# Minibinder variants against a DUF922 protein

The target was a DUF922 domain-containing protein from Geobacteraceae.

Target sequence: MTRQFICLIAGALFCASPVLAEKVGTETIKLAKYDEKNLFQLKRPEVALDLKEKHEYYDIRGTSLTELRKQMKENGTRWNDNHTYAALTTWNIRYNYDINESGGRYSVASVKTKVDIVYRYPRLASAAGMSEQLAGQWSSYMENVTIHEIGHKDIAVKAAADINGALSSLGNFSSRRELNNVVDRVVEARLKTLKEDQIRYDAETHHGETQGAILR

Starting binder: MSRRERYYEREALDGQALNTPPQLYTARLVDPDGNRVTVTSNGPDFVAEYELADGRVVTLRPGDDVVVRRR

Folding the sequences together gives this model.
């Protein structure tokens, strides 16, 4: 995909500070009055976040809960950890930034993040012979599975937005090397948080059980 | 094996595992203009494509650390 830039608006709207930009307090008004000339000189980095989502399915068949569970266990997504997942969310987070150099000072001029999400879900190949009660149970289960997997996507998107926010607020550095080193450290911290948040989400939801994503 | 890992393994054996693998994989690129790109994913087999300003497309896979030269 060659869509390199989706939206200029994010940078112009100063979404890098999601709450601060929207709170017009006395502090903001005071700065605007005091530093109007300096505000025109304090250029904020342009930021963009592009999200793409894709759905993939595997087929299952059955006329009982036991049979459906067995089908998910057999046909689900096998991963490189030798586990089979009934549903799975994967993400790719790409980020890149441009550097502005002026008067021996280096700063982030723009940040772009792209999040590619792939959901892998079970799908009933046929409802033939399935009781109305089982069909209802399956439908409810899939609604709740979807809620759980979207939670994983939301965490990934938040991490990308946090990277945009962190990189767009770094200020000035005396060399490109120093700026790049700081970017690397800041992003590493955000990716560590992403990993921890994903683990915590599954632990707190008991892998979706507390959200009703369990076929009983 | 941690408590969280035991929960994960139990769900997988039950055939209802809902999880996102925690391991992250990364690839990096520097283009001819010095622009830096990083891709991070929980997919051990991820493939990402980056189009350079001159139209070349570079494919990035886990562990790549690519420096692209001018033609």

All structures and changes in binding described here were computed, not measured.

## Round 1

The edit put leucine in place of Glu11, a residue in the binder's first helix that had no stable contact with the target. The variant ranked higher and became the current lead. Leu11 only grazed target His207 and Ile214, but binder Tyr7, one turn away, now lay against target Glu209 and hydrogen-bonded to it. The benefit may have come from seating the helix better, or from removing a negative charge near that glutamate.

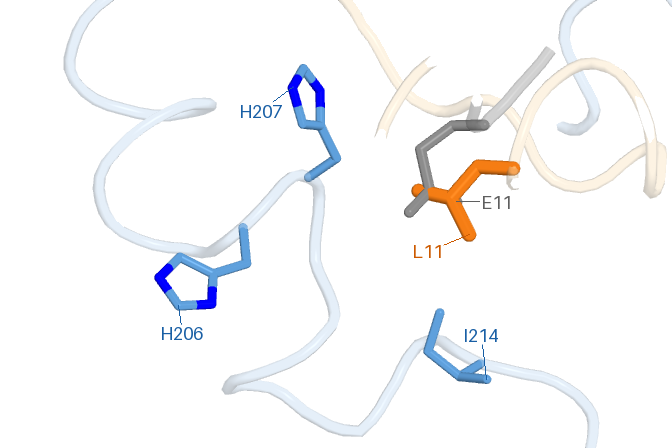
Leucine (orange) in place of Glu11 (gray), with target His206, His207 and Ile214 in blue. Throughout, dashed lines are the polar contacts of just the one model drawn; some don't hold up in repeat predictions, and the text doesn't count them.

## Round 2

In the same helix, aspartate went in place of Tyr8, which rested against target His207. The ranking hardly moved, and the current lead stayed. Asp8 still touched His207, and new contacts elsewhere included a salt bridge from binder Arg10 to target Glu209 and a hydrogen bond from binder Asn19 to His207. These may have offset the loss of the ring.

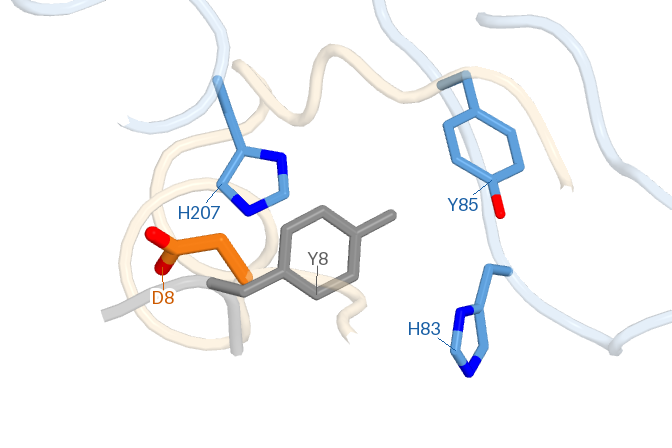
Aspartate in place of Tyr8, with target His83, Tyr85 and His207.

## Round 3

Phenylalanine was tried in place of Asn42. This binder loop residue touched target Thr90 and Trp91, hydrogen-bonded through its side chain to the backbone of Thr89 and Trp91, and paired its own backbone with that of Trp91. The variant ranked far lower and was dropped. It could not be placed reliably on the target, so its contacts were unknown. A phenyl ring cannot replace an amide's hydrogen bonds, which probably explained much of the loss.

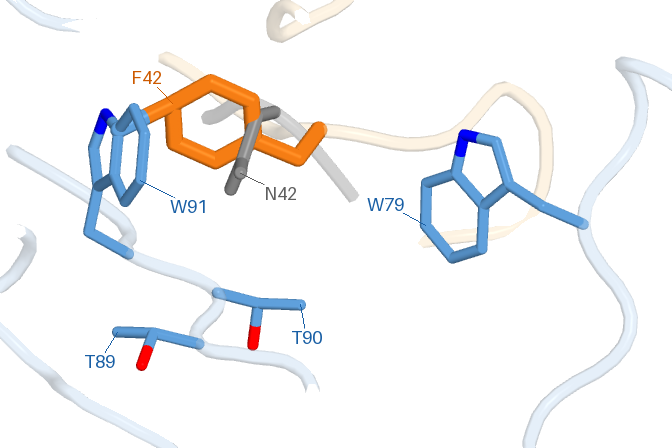
Phenylalanine in place of Asn42, with target Trp79, Thr89, Thr90 and Trp91.

## Round 4

This round put leucine in place of Asn42, the binder residue bonded to the backbone of target Thr89 and Trp91. The result ranked far below the current lead and was set aside. No dependable model of the complex emerged. Leucine is close to asparagine in size but nonpolar, which suggested that the site needed the amide's chemistry as well as its shape.

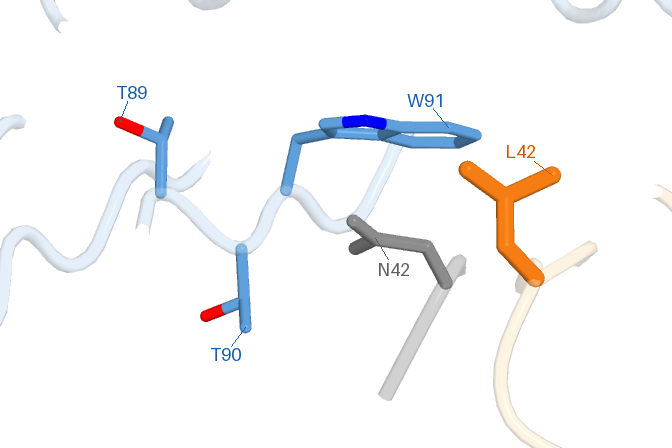
Leucine in place of Asn42, laid onto the earlier design's pose, with target Thr89, Thr90 and Trp91.

## Round 5

The binder's first helix received proline in place of Leu11, which lightly brushed target His207 and Ile214. This design ranked lower, so leucine stayed. Pro11 met target His83, while binder Tyr7 lost its hold on target Glu209 and binder Tyr8 left target His207. Proline lacks the backbone NH that a helix uses for hydrogen bonding, and it probably distorted or shifted this segment.

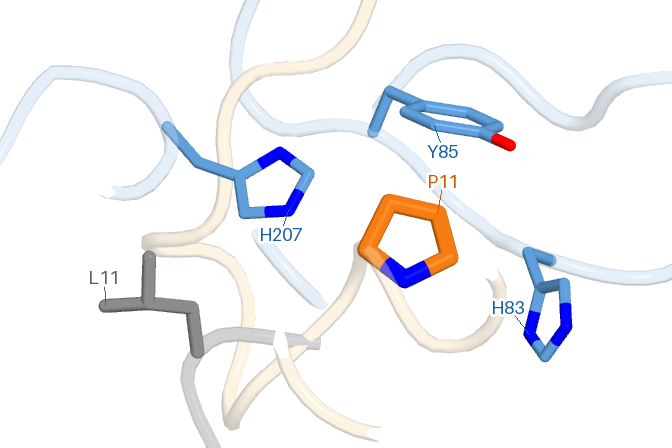
Proline in place of Leu11, with the old binder laid onto the new pose and target His83, Tyr85 and His207 drawn.

## Round 6

Proline went in place of Thr20, in the loop after the binder's first helix. The threonine touched target His152 and Gln198, and its backbone hydrogen-bonded to target Asp202. The variant ranked higher and took over as the current lead.

Pro20 lay against a different target patch, made of Trp79, Tyr85 and Leu88, while binder Pro21 gave up its contacts with Trp79 and Leu88. Binder Asn19 left target Tyr85, reached Leu88 and gained hydrogen bonds to the backbone of target Ala87 and Thr89. The loop appeared to have shifted along the target. Proline's nonpolar ring suits aromatic surfaces, and its rigidity may have held Asn19 where it could bond.

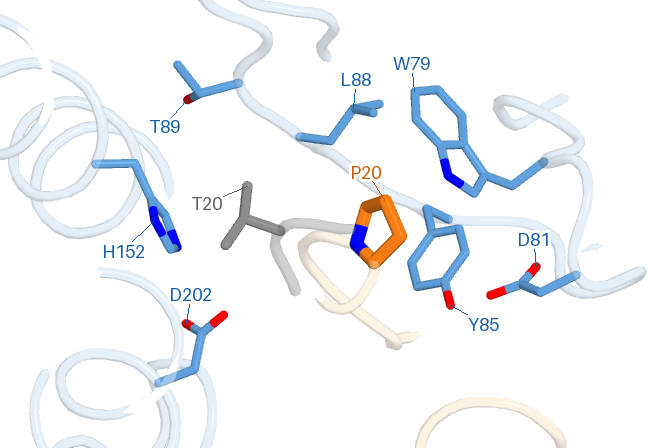
Proline in place of Thr20, with target residues including Trp79, Tyr85, Leu88, His152 and Asp202.

## Round 7

The edit was glycine in place of Asn42, whose side chain touched target Thr90 and Trp91 and bonded to the backbone of Thr89 and Trp91. It ranked lower and was not kept. Gly42 preserved only the backbone pairing with Trp91. Elsewhere, binder Val37 lost target Asn96, while binder Pro22 and Arg36 gained contacts with target Gln198 and Tyr97, respectively. Glycine adds no bulk, so the missing amide was the likeliest common cause of the losses with phenylalanine, leucine and glycine.

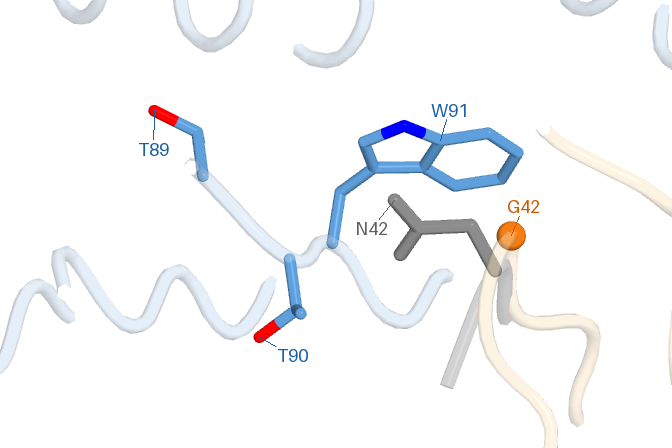
Glycine in place of Asn42, with target Thr89, Thr90 and Trp91.

## Round 8

On the binder's second strand, leucine was put in place of Val37, which sat against target Arg94 and Asn96. The two designs ranked about the same, and valine remained. Leu37 touched the same pair, so its extra carbon apparently found nothing useful to cover.

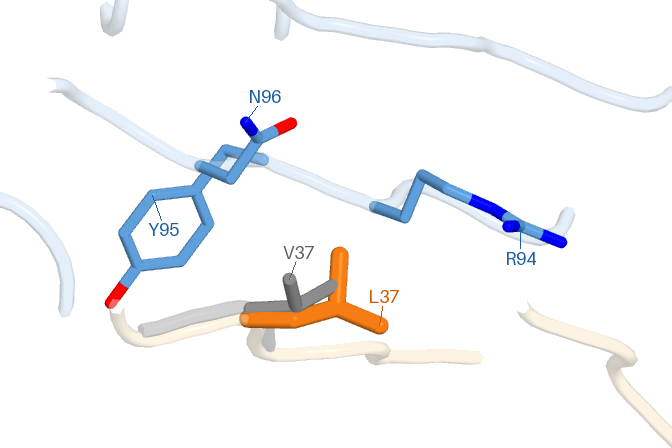
Leucine in place of Val37, with target Arg94, Tyr95 and Asn96.

## Round 9

Aspartate went in place of Gly43, a binder loop residue in faint contact with target Trp79. With the rank essentially unchanged, the current lead stood. Asp43 leaned on target Thr90, but binder Ser41 lost its hydrogen bond to target Asn92. The gain and the loss may have cancelled.

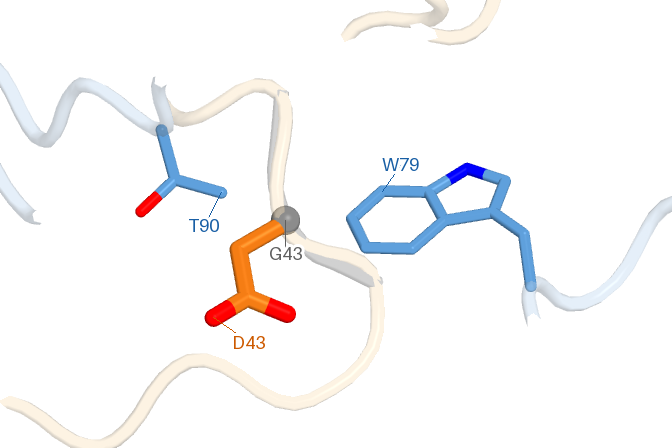
Aspartate in place of Gly43, with target Trp79 and Thr90.

## Round 10

Arginine was tried in place of Leu13, a binder helix residue whose backbone hydrogen-bonded to target Lys73. The variant ranked roughly level with the current lead and was not adopted. Arg13 made the same bond, as might be expected of a contact that did not involve the binder's side chain.

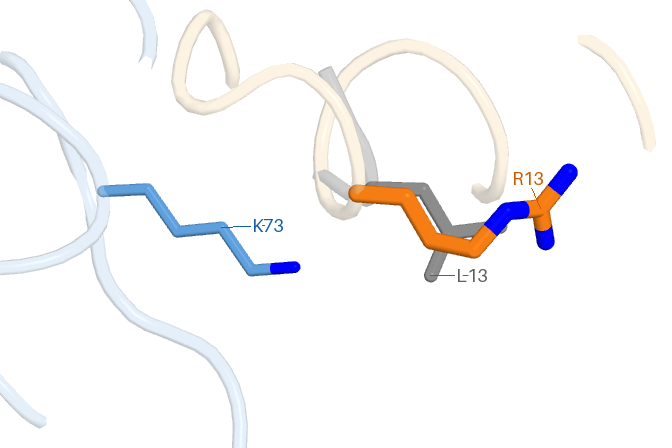
Arginine in place of Leu13, with target Lys73.

## Round 11

The binder's second strand received lysine in place of Arg36, which touched target Asn180 and formed a salt bridge with Asp184. The ranking showed no real difference, and the current lead was retained. Lys36 reproduced both contacts, suggesting that either long, positive side chain could fill this role.

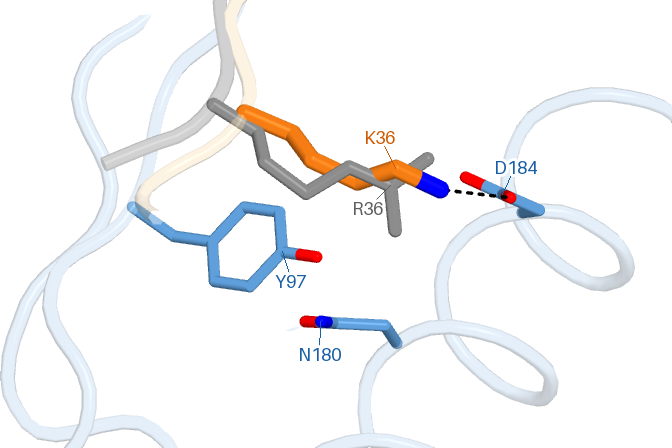
Lysine in place of Arg36, with target Tyr97, Asn180 and Asp184.

## Round 12

At the end of that strand, valine went in place of Ser41. The serine hydrogen-bonded to the backbone of target Trp91 and to target Asn92, which it also lay against. This variant ranked far lower and was discarded. Val41 still touched Asn92 but made neither bond. Binder Val37 also lost target Arg94, although binder Arg36 gained a hydrogen bond to target Tyr97. Losing the hydroxyl was the likely cause, perhaps compounded by valine's branched bulk.

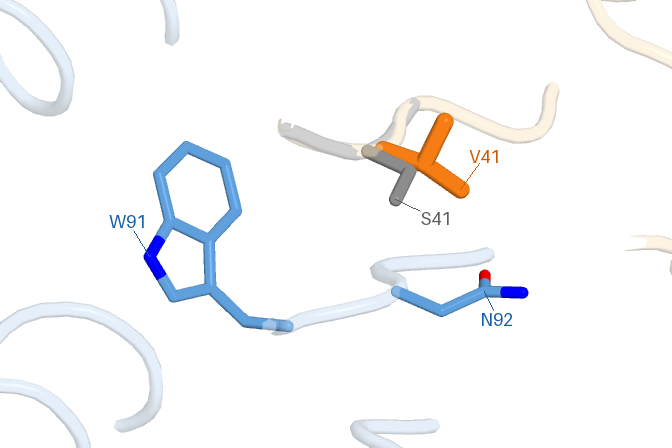
Valine in place of Ser41, with target Trp91 and Asn92.

## Round 13

Three binder edits came together: histidine in place of Asn19, tryptophan in place of Ser41 and asparagine in place of Pro44. Loop residue Asn19 hydrogen-bonded to target Glu149 and His152 and the backbone of Ala87 and Thr89, and touched Leu88. Strand residue Ser41 bonded to target Trp91 and Asn92, and loop residue Pro44 rested on target Trp79 and Asn80.

The combination ranked far lower, and none of it was carried forward. Its position on the target was too uncertain to assign contacts. Removing the Ser41 hydroxyl was a plausible contributor, given round 12, but the effects of the three edits could not be separated.

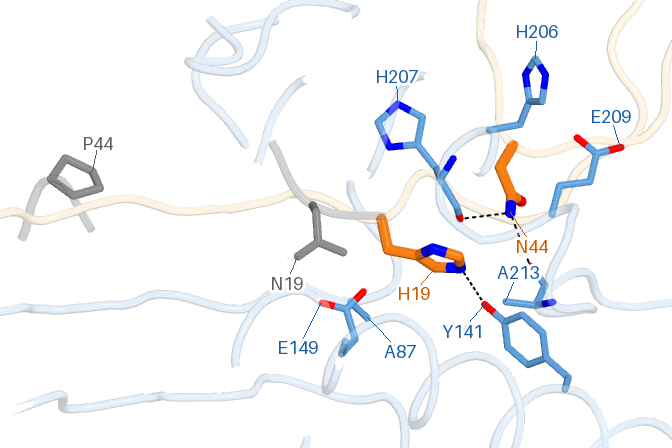
Histidine in place of Asn19 and asparagine in place of Pro44, with target residues including Ala87, Tyr141, Glu149 and His207.

## Round 14

This round put tryptophan in place of Leu13, the binder helix residue linked through its backbone to target Lys73. The design ranked much as before, and leucine was kept. Trp13 held that bond and added no contact. As with arginine, the side chain seemed to matter little here.

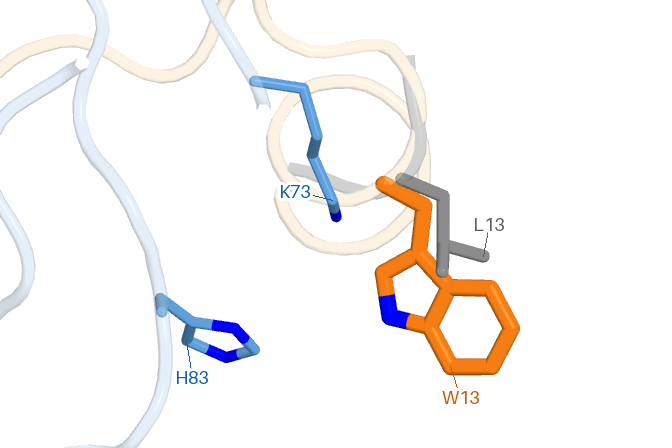
Tryptophan in place of Leu13, with target Lys73 and His83.

## Round 15

On the binder's third strand, tyrosine went in place of Glu49, whose backbone hydrogen-bonded to target Arg94. The variant ranked neither clearly higher nor lower, leaving the current lead in place. Tyr49 preserved the bond, and binder Arg36 gained one to target Tyr97. Glu49 had formed no salt bridge with Arg94, which may be why its charge was dispensable.

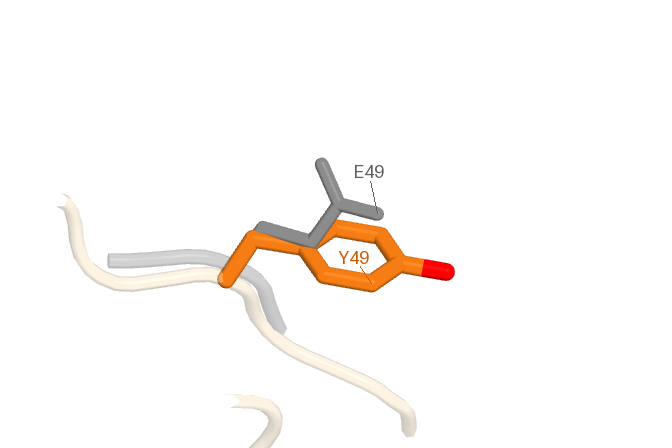
Tyrosine in place of Glu49, with no target residue near enough to be drawn.

## Round 16

Methionine was tried in place of Phe46, a binder loop residue that just reached target Asn92. The ranking was close to a tie, and phenylalanine stayed. Met46 made fuller contact with Asn92, and binder Arg36 again bonded to target Tyr97. A nonpolar chain against a polar amide probably offered little.

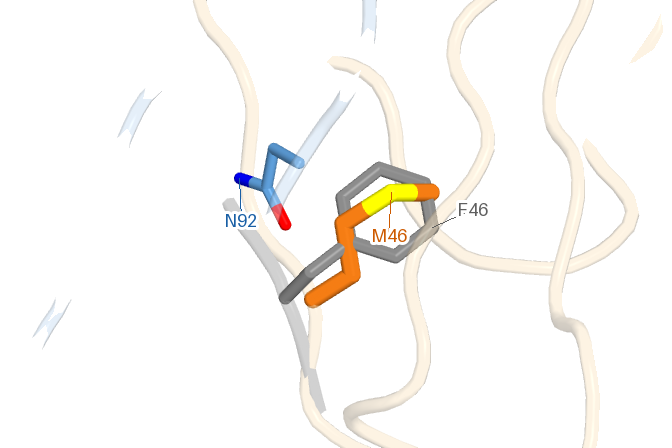
Methionine in place of Phe46, with target Asn92.

## Round 17

The binder received phenylalanine in place of Tyr8, phenylalanine in place of Leu18 and glutamine in place of Arg36. In the helix, Tyr8 touched target Tyr85 and His207 and hydrogen-bonded to Tyr85. In the loop, Leu18 contacted target Ala86, Ala87 and His148. On the second strand, Arg36 met target Asn180 and formed a salt bridge with Asp184. Together the edits ranked higher, and all three entered the current lead.

Phe8 lost the hydrogen bond but kept both neighbors and added target His83. Phe18 retained the leucine's contacts and extended to target Tyr141, Val145 and Ala213. Gln36 gave up the salt bridge and only skimmed the target around Tyr97 and Asp184. Better filling of the largely nonpolar pocket by Phe18 was a plausible reason for the gain, but no edit was tested alone, so none could be credited.

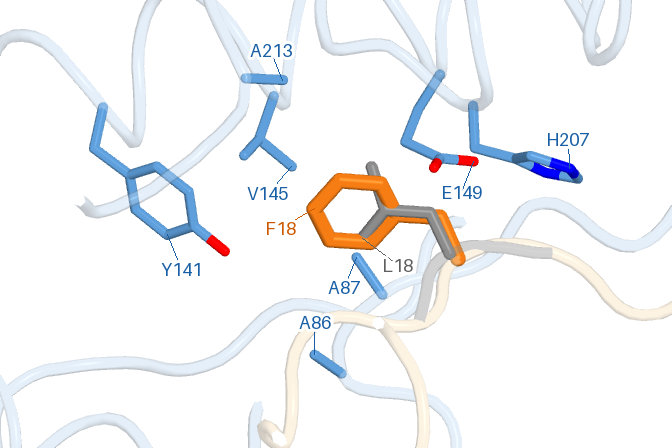
Phenylalanine in place of Leu18, with target residues including Ala86, Ala87, Tyr141, Val145 and Ala213.

## The resulting design

The round 17 design was the best overall and ranked far higher than the start, with a confidently predicted interface. It carried Leu11 from round 1, Pro20 from round 6, and Phe8, Phe18 and Gln36 from round 17.

Final binder: MSRRERYFERLALDGQAFNPPPQLYTARLVDPDGNQVTVTSNGPDFVAEYELADGRVVTLRPGDDVVVRRR

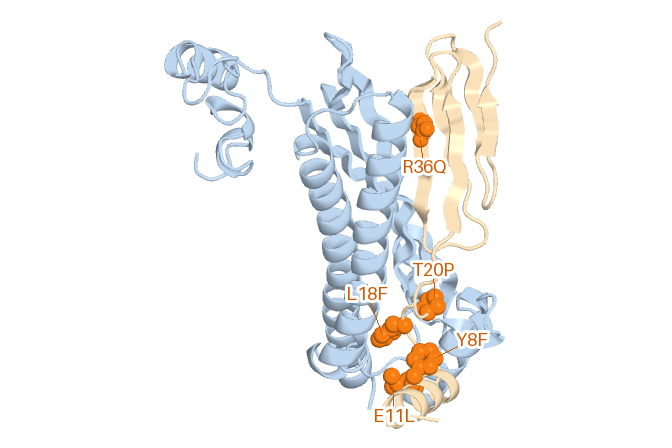
The whole final complex, with the target in pale blue, the binder in pale orange and the side chains that differ from the start as orange spheres.

## What the predictions favored

The predictions favored a binder strand paired with the target's, with binder Thr38 and Thr40 bonding backbone to backbone with target Tyr95 and Ile93. At its end they called for small polar side chains: binder Ser41 to bond with target Trp91 and Asn92, and binder Asn42 to bond with the backbone of target Thr89 and Trp91.

In the binder's loop, they favored proline at position 20 against target Trp79, Tyr85 and Leu88, beside the hydrogen bonds of binder Asn19. In the helix, leucine at 11 was preferred to glutamate or proline. Phenylalanines at binder positions 8 and 18 were favored as a set with glutamine at 36. Single edits at binder positions 8, 13, 36, 37, 43, 46 and 49 made little difference to predicted binding.

The changes to avoid, on these predictions, were proline at position 11 of the binder's helix and any replacement that stripped binder Ser41 or Asn42 of its side-chain hydrogen bonds.